# Mutating a nanobody against a Bacillus DUF4046 domain-containing protein

The starting design is a nanobody that sits against a DUF4046 domain-containing protein from Bacillus, mainly through CDR2 and CDR3.

Target sequence: MQIKAITIEEIYQEILDGKRIRFPPNTWKLDKNNEMAKRVTRYLVTNILNWNEEEIKQNWNNALIAKYRLRGVLKHKYENSPYGMINDLYPNRFKEWEFKMTPLNFWTKKKPYNY

Starting nanobody: QVQLVESGGGLVQPGGSLRLSCAASGSNFSDSNFGWYRQAPGKQRELVAHISSNGFTNYADSVKGRFTISRDNAKNTVYLQMNSLKPEDTAVYYCNEGVYEFDNGTVFFIPKEDSWGQGTQVTVSS

In silico complex, binder last:
Amino acid sequence: MQIKAITIEEIYQEILDGKRIRFPPNTWKLDKNNEMAKRVTRYLVTNILNWNEEEIKQNWNNALIAKYRLRGVLKHKYENSPYGMINDLYPNRFKEWEFKMTPLNFWTKKKPYNY
Amino acid sequence: QVQLVESGGGLVQPGGSLRLSCAASGSNFSDSNFGWYRQAPGKQRELVAHISSNGFTNYADSVKGRFTISRDNAKNTVYLQMNSLKPEDTAVYYCNEGVYEFDNGTVFFIPKEDSWGQGTQVTVSS
Repeated sequence: MQIKAITIEEIYQEILDGKRIRFPPNTWKLDKNNEMAKRVTRYLVTNILNWNEEEIKQNWNNALIAKYRLRGVLKHKYENSPYGMINDLYPNRFKEWEFKMTPLNFWTKKKPYNY
Repeated sequence: QVQLVESGGGLVQPGGSLRLSCAASGSNFSDSNFGWYRQAPGKQRELVAHISSNGFTNYADSVKGRFTISRDNAKNTVYLQMNSLKPEDTAVYYCNEGVYEFDNGTVFFIPKEDSWGQGTQVTVSS
């Protein structure tokens, strides 16, 4: 009874192409274990941008994520933390202080940078 | 729960156009998602297009570019504009309410109810 399936990456590409405005309703609410969030994040980093680790550290920030239409993922799944978003995708690959843009409250949290 | 009635079908020549209507009664139309389905003689019912409460749409490959699903919340009505009709589009067309489900990164549109109305017949023939 179902229509031919469409992946979250296909939907995301159509959003980037301007052919589609938004994700299906409740996409992020129904996203268990951030599986869909991680899939669109990986797609952006690897398929769209094709960034290595150094490029990620230099350019991954709120403005870039908003430019590439993933503001909703950042807000709903990662508490507006670009570091949280990339660290969920690539655990233990980056330290938060290695990124050029740091969340405002980073300096008050006594992260490893301050220890 | 919404009640749905299909209309707008008819006989049309190849290359012609038809606009189907799916009139809803009951509450919460604006919060609901809808799909158009079709069933040709001897075939299984297939999903043709769907539209969400937030305007998300998708189409079967066989109709993409020729059919447009839309909704008018003020009239509690879902439409299917069918252009460039082919004999292969001949079928009884049905609408139904649905929900979105996600599995392994794939989006599915699932009919909310197992019951189907009478539908509206579309016949494309010269």

Numbering is sequential along each chain and follows no antibody scheme. All structures and binding outcomes here are computed predictions, not measurements.

In CDR2, N54, F56 and T57 meet the target loop running from R20 to P25. In CDR3, G105 and V107 form backbone hydrogen bonds with target I8 and I6, while F102 lies against target P24, T27, L30 and M36. The framework touches the target's N-terminus and forms salt bridges with its K4 and E14.

Each variant is compared with the parent, the best design up to that point.

## 1. Position 56

For F to Y at position 56, the predicted direction of binding is downward. The parent's F56 nestles among target I11, R20, F23 and P24, whereas the variant cannot be placed reliably. This largely nonpolar site may have no room or partner for a hydroxyl. The parent keeps F56.

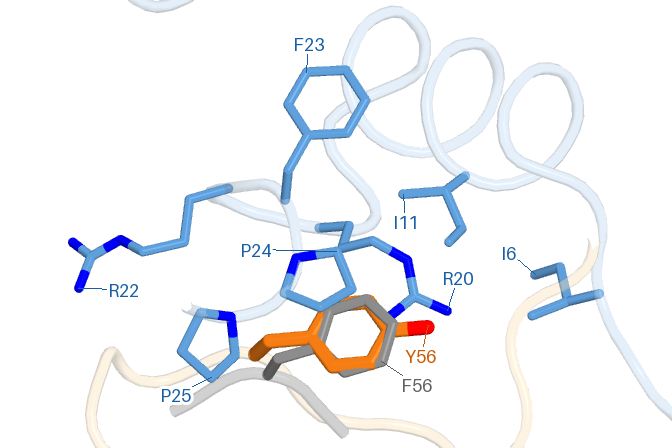
F to Y at position 56 beside target I11, R20, F23 and P24, with the old side chain gray, the new one orange and target residues blue. Each close-up shows one of several predicted models, with close polar atoms joined by dashes; some don't hold up in repeat predictions, and the text doesn't count them.

## 2. Position 107

The model estimates that V to L at position 107 greatly boosts binding. Leucine preserves the backbone bond to target I6 and the contacts with I11 and P24, and now also rests against I6. Its longer side chain probably fills this hydrophobic patch better. Nearby, binder F102 trades target L30 for I8 and I11, and binder N104 gains a hydrogen bond to target R39. This variant becomes the parent.

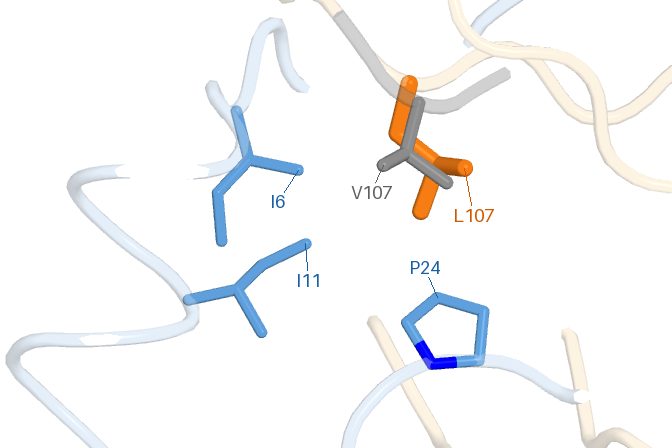
V to L at position 107, with target I6, I11 and P24.

## 3. Position 100

Given Y to F at position 100, the nanobody is predicted to bind less well. The parent's Y100, in CDR3, leans on target P25, which phenylalanine only grazes, and binder N104 loses a hydrogen bond to target R39. The hydroxyl may help position the ring and its loop. Y100 stays.

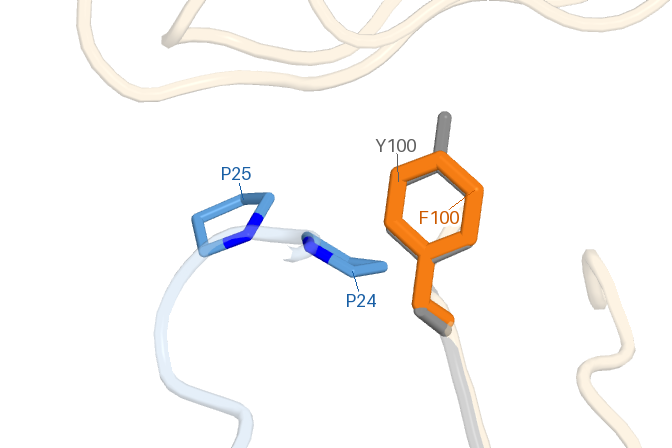
Y to F at position 100, with target P24 and P25.

## 4. Positions 54 and 55

With N to D at position 54 and G to S at position 55, predicted recognition of the target is far poorer. The parent's N54 lies against target R22 and P25 and hydrogen-bonds to R22 and the backbone of F23, while G55 only brushes R22. No dependable complex emerges for the variant. Aspartate lacks the amide's hydrogen-bond donor and serine may strain the turn, but either could be responsible. Neither is kept.

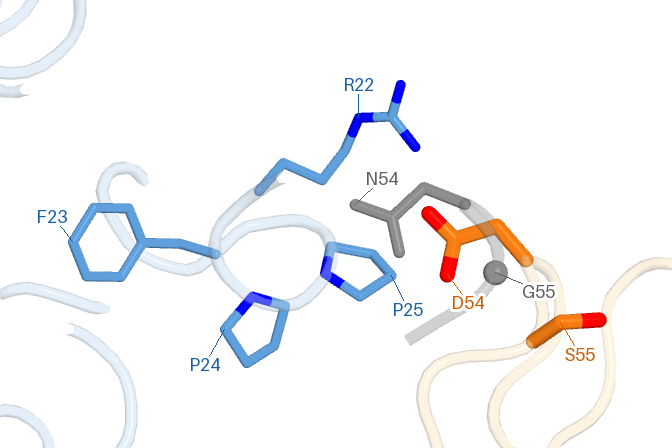
N to D at position 54 and G to S at position 55, with target R22, F23, P24 and P25.

## 5. Positions 52 and 105

Following S to T at position 52 and G to L at position 105, predicted binding is sharply reduced. In the parent, S52 touches target P25 and G105 pairs with the backbone of target I8. The variant's placement is uncertain. Both mutations add bulk close to the target, so crowding at either site is plausible. The parent stands.

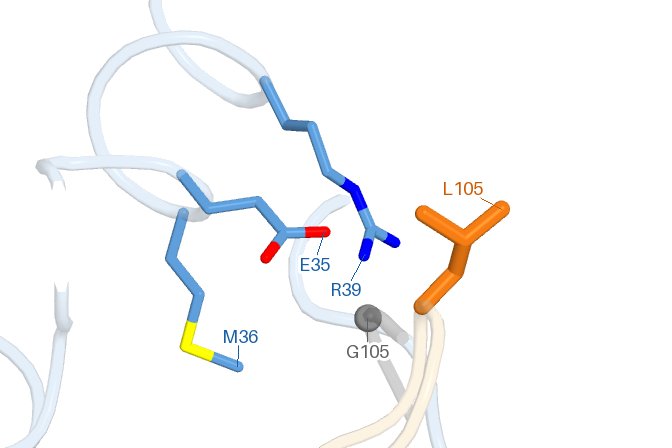
G to L at position 105, with target E35, M36 and R39.

## 6. Position 104

When N to I at position 104 is introduced, modelled binding is greatly weakened. The parent's N104 hydrogen-bonds to target R39 through both backbone and side chain, but the variant finds no convincing fit. A branched hydrocarbon cannot accept a hydrogen bond and probably suits this charged surface poorly. N104 is retained.

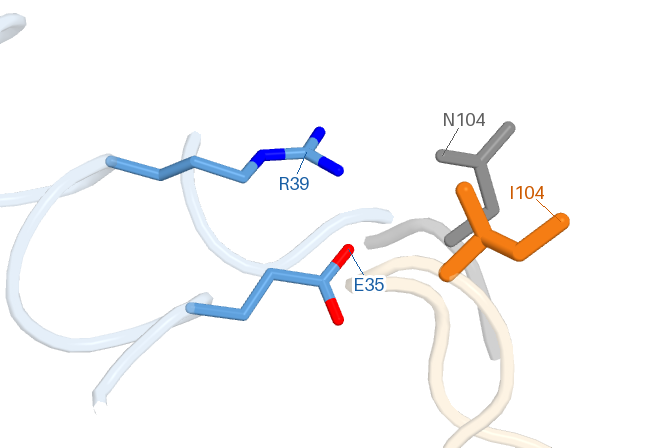
N to I at position 104, with target E35 and R39.

## 7. Positions 107 and 108

For L to F at position 107 with F to H at position 108, predicted binding moves steeply downward. The parent's L107 fits among target I6, I11 and P24, while F108 has no lasting contact. The model cannot settle on a complex for the variant. An oversized ring at 107 is a reasonable suspect, although histidine could also disturb the loop. Both are discarded.

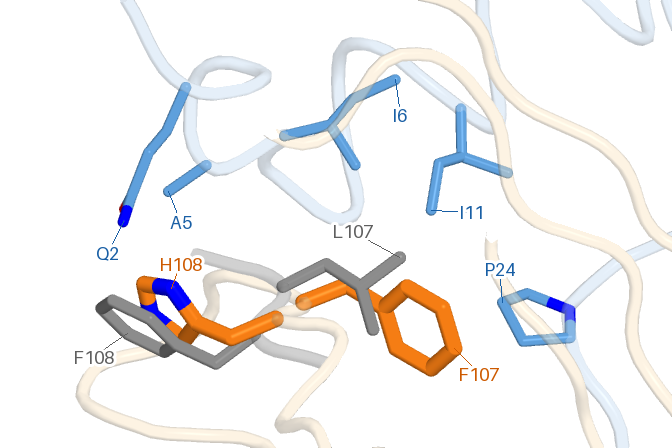
L to F at position 107 and F to H at position 108, with target A5, I6, I11 and P24.

## 8. Positions 33 and 52

The model estimates that N to F at position 33 with S to G at position 52 boosts binding. In CDR1, N33 hardly reaches target P25, whereas F33 rests against it. Position 52 largely gives up its own P25 contact, and binder Y100 gains contact with target P24. Aromatic rings sit well against proline, and glycine may make room for this one, but the contributions cannot be separated. Both pass into the new parent.

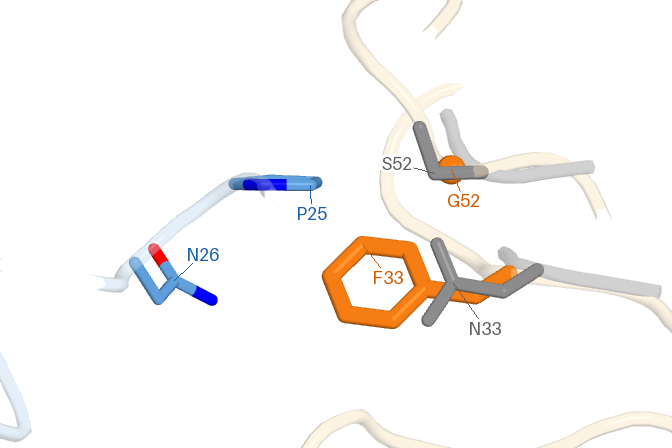
N to F at position 33 and S to G at position 52, with target P25 and N26.

## 9. Positions 53 and 106

Given S to R at position 53 and T to A at position 106, the nanobody is expected to bind far worse. Where S53 only skims target P25, arginine lies against it and hydrogen-bonds to target N26. Alanine, however, loosens the contact that T106 makes with target A5. Binder F108 picks up A5, and binder D61 leaves target K4. These mixed changes do not explain so large a drop. Neither mutation is kept.

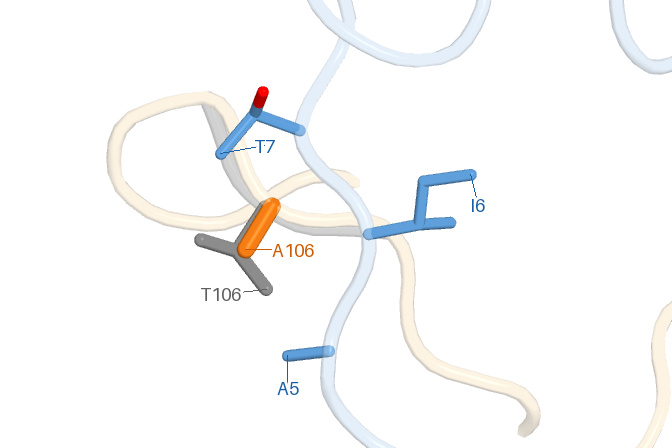
T to A at position 106, with target A5, I6 and T7.

## 10. Position 104

In the variant with N to D at position 104, predicted recognition is about equal to the parent's. N104 touches target R39 only lightly in the current parent. Aspartate forms a salt bridge with R39 but also approaches the like charge of target E35, so attraction and repulsion may cancel. Binder E46 also loses contact with target M1. N104 remains.

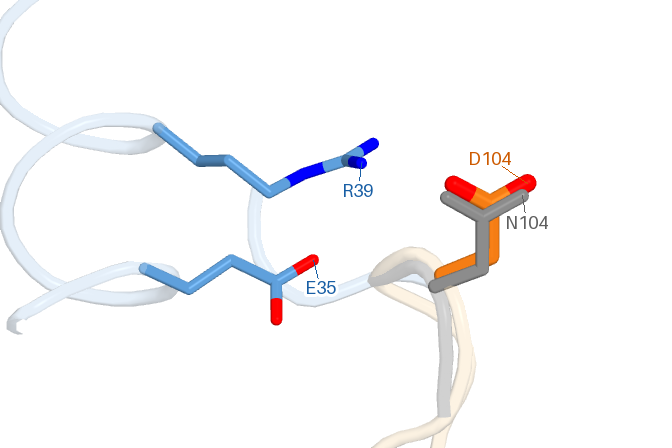
N to D at position 104, with target E35 and R39.

## 11. Positions 52 and 105

Following G to W at position 52 and G to Q at position 105, predicted binding is much reduced. The parent's G52 lies just beside target P25, and G105 bonds to the backbone of target I8. The variant has no trustworthy arrangement on the target. Either large side chain could obstruct the close approach that glycine allows. Both glycines stay.

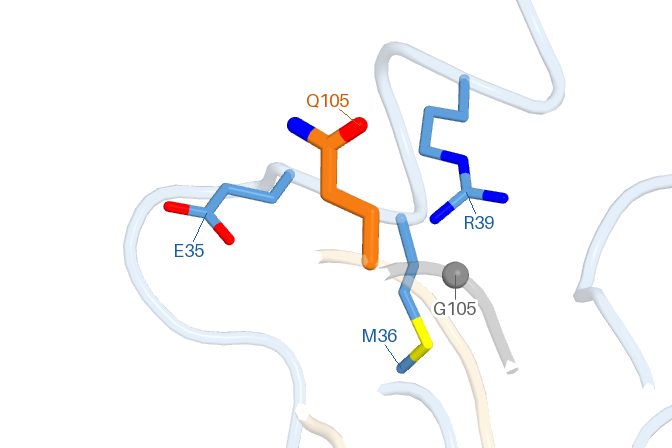
G to Q at position 105, with target E35, M36 and R39.

## 12. Position 59

When Y to F at position 59 is introduced, modelled binding is essentially unchanged. This CDR2 residue only brushes target I3 as tyrosine, and I3 and K4 as phenylalanine. Its hydroxyl appears to matter little at the edge of the interface. The parent keeps Y59.

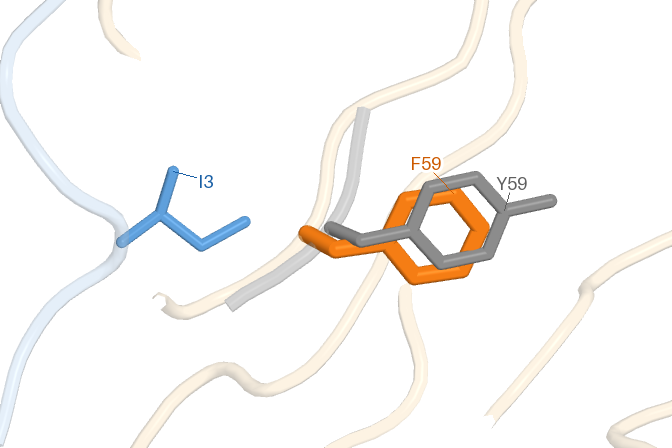
Y to F at position 59, with target I3.

## 13. Positions 56 and 105

For F to H at position 56 with G to S at position 105, the predicted direction is sharply downward. The parent has F56 among target I11, R20, F23 and P24, and G105 paired with target I8; the variant cannot be positioned with confidence. Histidine, like tyrosine, brings polarity to a hydrophobic site, while even serine may crowd position 105. The blame cannot be divided, and neither is kept.

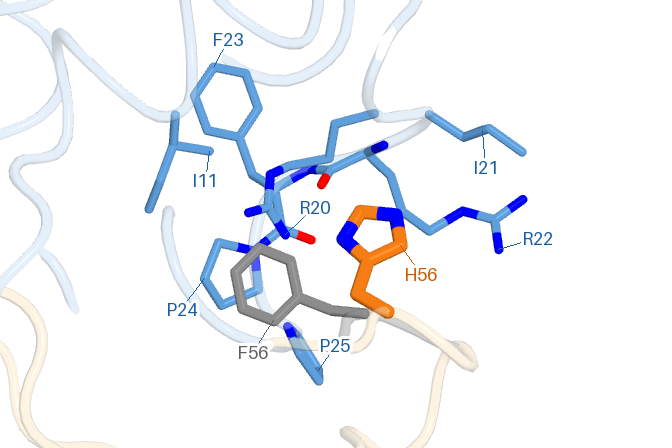
F to H at position 56, with the variant laid onto the earlier design's pose beside target I11, R20, F23 and P24.

## 14. Position 107

The model estimates that L to I at position 107 diminishes binding. Isoleucine keeps the backbone bond to target I6 and the contact with P24, but its side chain shifts from I6 toward I8 and I11. Binder F102 loses target I8, and binder H50 and D61 lose target I3 and K4. Isoleucine, like valine, branches near the backbone, which suggests that shape matters here as well as hydrophobicity. L107 stays.

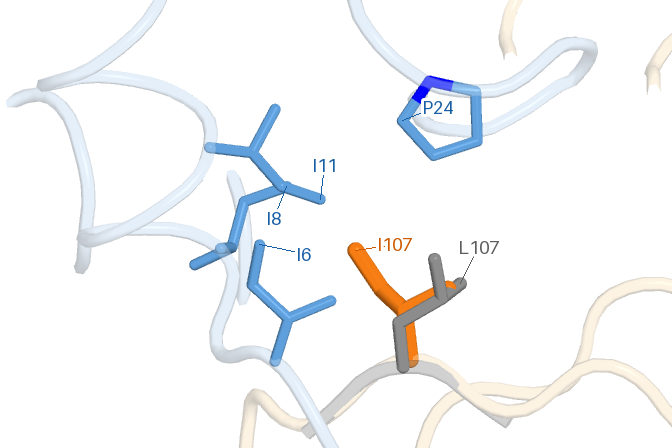
L to I at position 107, with target I6, I8, I11 and P24.

## 15. Position 58

Given N to G at position 58, the nanobody is predicted to bind better. N58, in CDR2, makes only glancing contact with target I3, K4, I6 and R20. Glycine makes no persistent contact, and binder D61 loses its contact with target K4. The contacts do not explain the gain, though removing a poorly accommodated polar group may help. This variant becomes the parent.

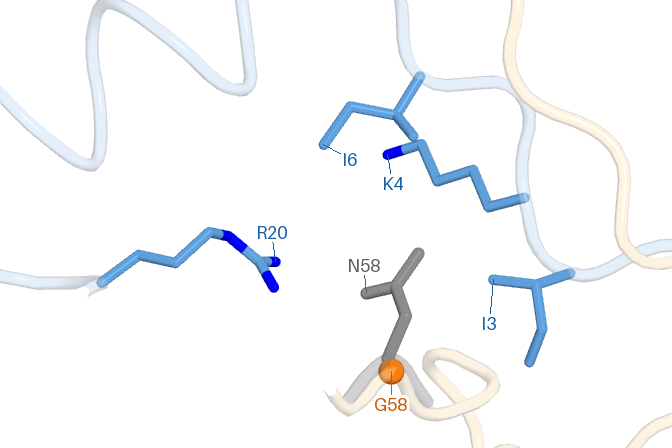
N to G at position 58, with target I3, K4, I6 and R20.

## 16. Positions 53 and 54

With S to A at position 53 and N to H at position 54, predicted recognition is far poorer than the parent's. S53 scarcely meets target P25, whereas N54 lies against target R22 and P25 and bonds to the backbone of F23. The variant yields no reliable complex. Histidine may fail to reproduce that bond, but an effect of alanine cannot be excluded. Both are dropped.

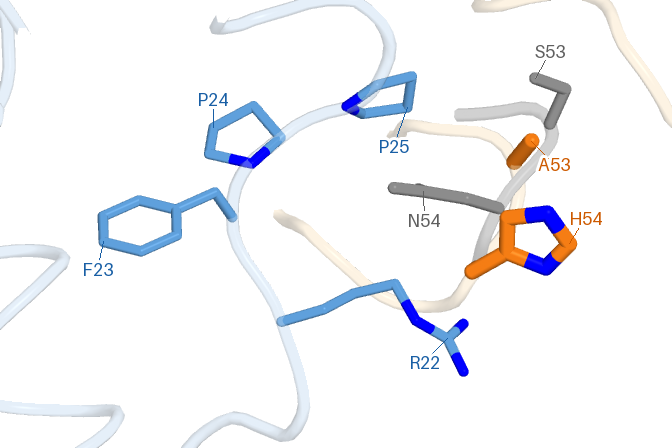
S to A at position 53 and N to H at position 54, with target R22, F23, P24 and P25.

## 17. Position 100

Following Y to N at position 100, predicted binding is greatly reduced. The parent's Y100 covers target P24 and P25, and with asparagine the binding mode is unresolved. A short amide probably cannot replace the ring against these prolines. Given the milder loss with phenylalanine, both ring and hydroxyl appear useful. Y100 is retained.

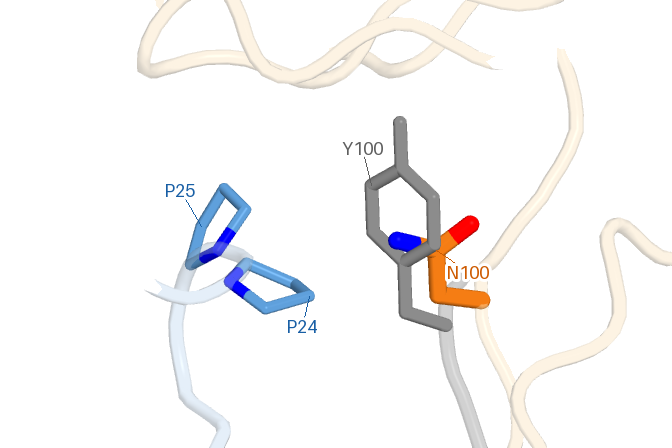
Y to N at position 100, with target P24 and P25.

## The final design and what the target favors

The best design is variant 15, which carries N to F at position 33, S to G at position 52, N to G at position 58 and V to L at position 107. It is predicted to bind far better than the start, with a confidently modelled interface.

Final nanobody: QVQLVESGGGLVQPGGSLRLSCAASGSNFSDSFFGWYRQAPGKQRELVAHIGSNGFTGYADSVKGRFTISRDNAKNTVYLQMNSLKPEDTAVYYCNEGVYEFDNGTLFFIPKEDSWGQGTQVTVSS

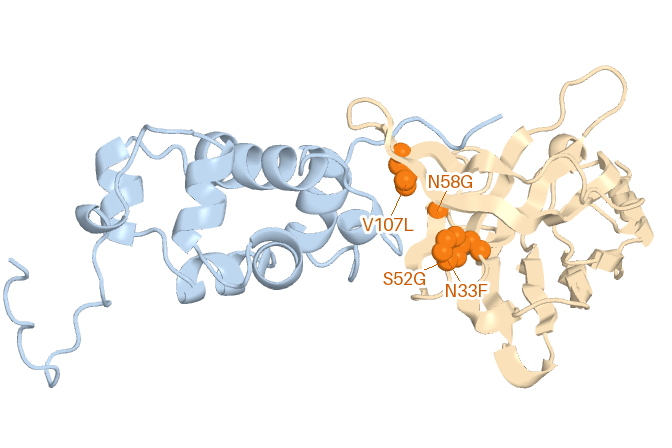
The whole final complex, with the target pale blue, the binder pale orange and side chains that differ from the start as orange spheres.

The predictions favor hydrophobic cover over target I6, I8, I11, P24 and P25. In the binder, this means leucine at 107 rather than valine or isoleucine, phenylalanine at 56 and tyrosine at 100. Phenylalanine at 33, tested only together with glycine at 52, adds cover on target P25. Binder F102 also carries the interface, though it is never varied.

Hydrogen bonds hold these residues in place: binder G105 and L107 pair with target I8 and I6, binder N54 with target F23, and binder T57 with target R20. The predictions favor asparagine or aspartate at position 104, beside target R39, and glycine over asparagine at position 58.

The predictions argue against polar substitutes at binder position 56, loss of the ring or hydroxyl at 100, and a hydrophobic residue such as isoleucine at 104. They also favor leaving N54, G105 and a small residue at 52 in place, although the unfavorable mutations at these positions always come paired with another.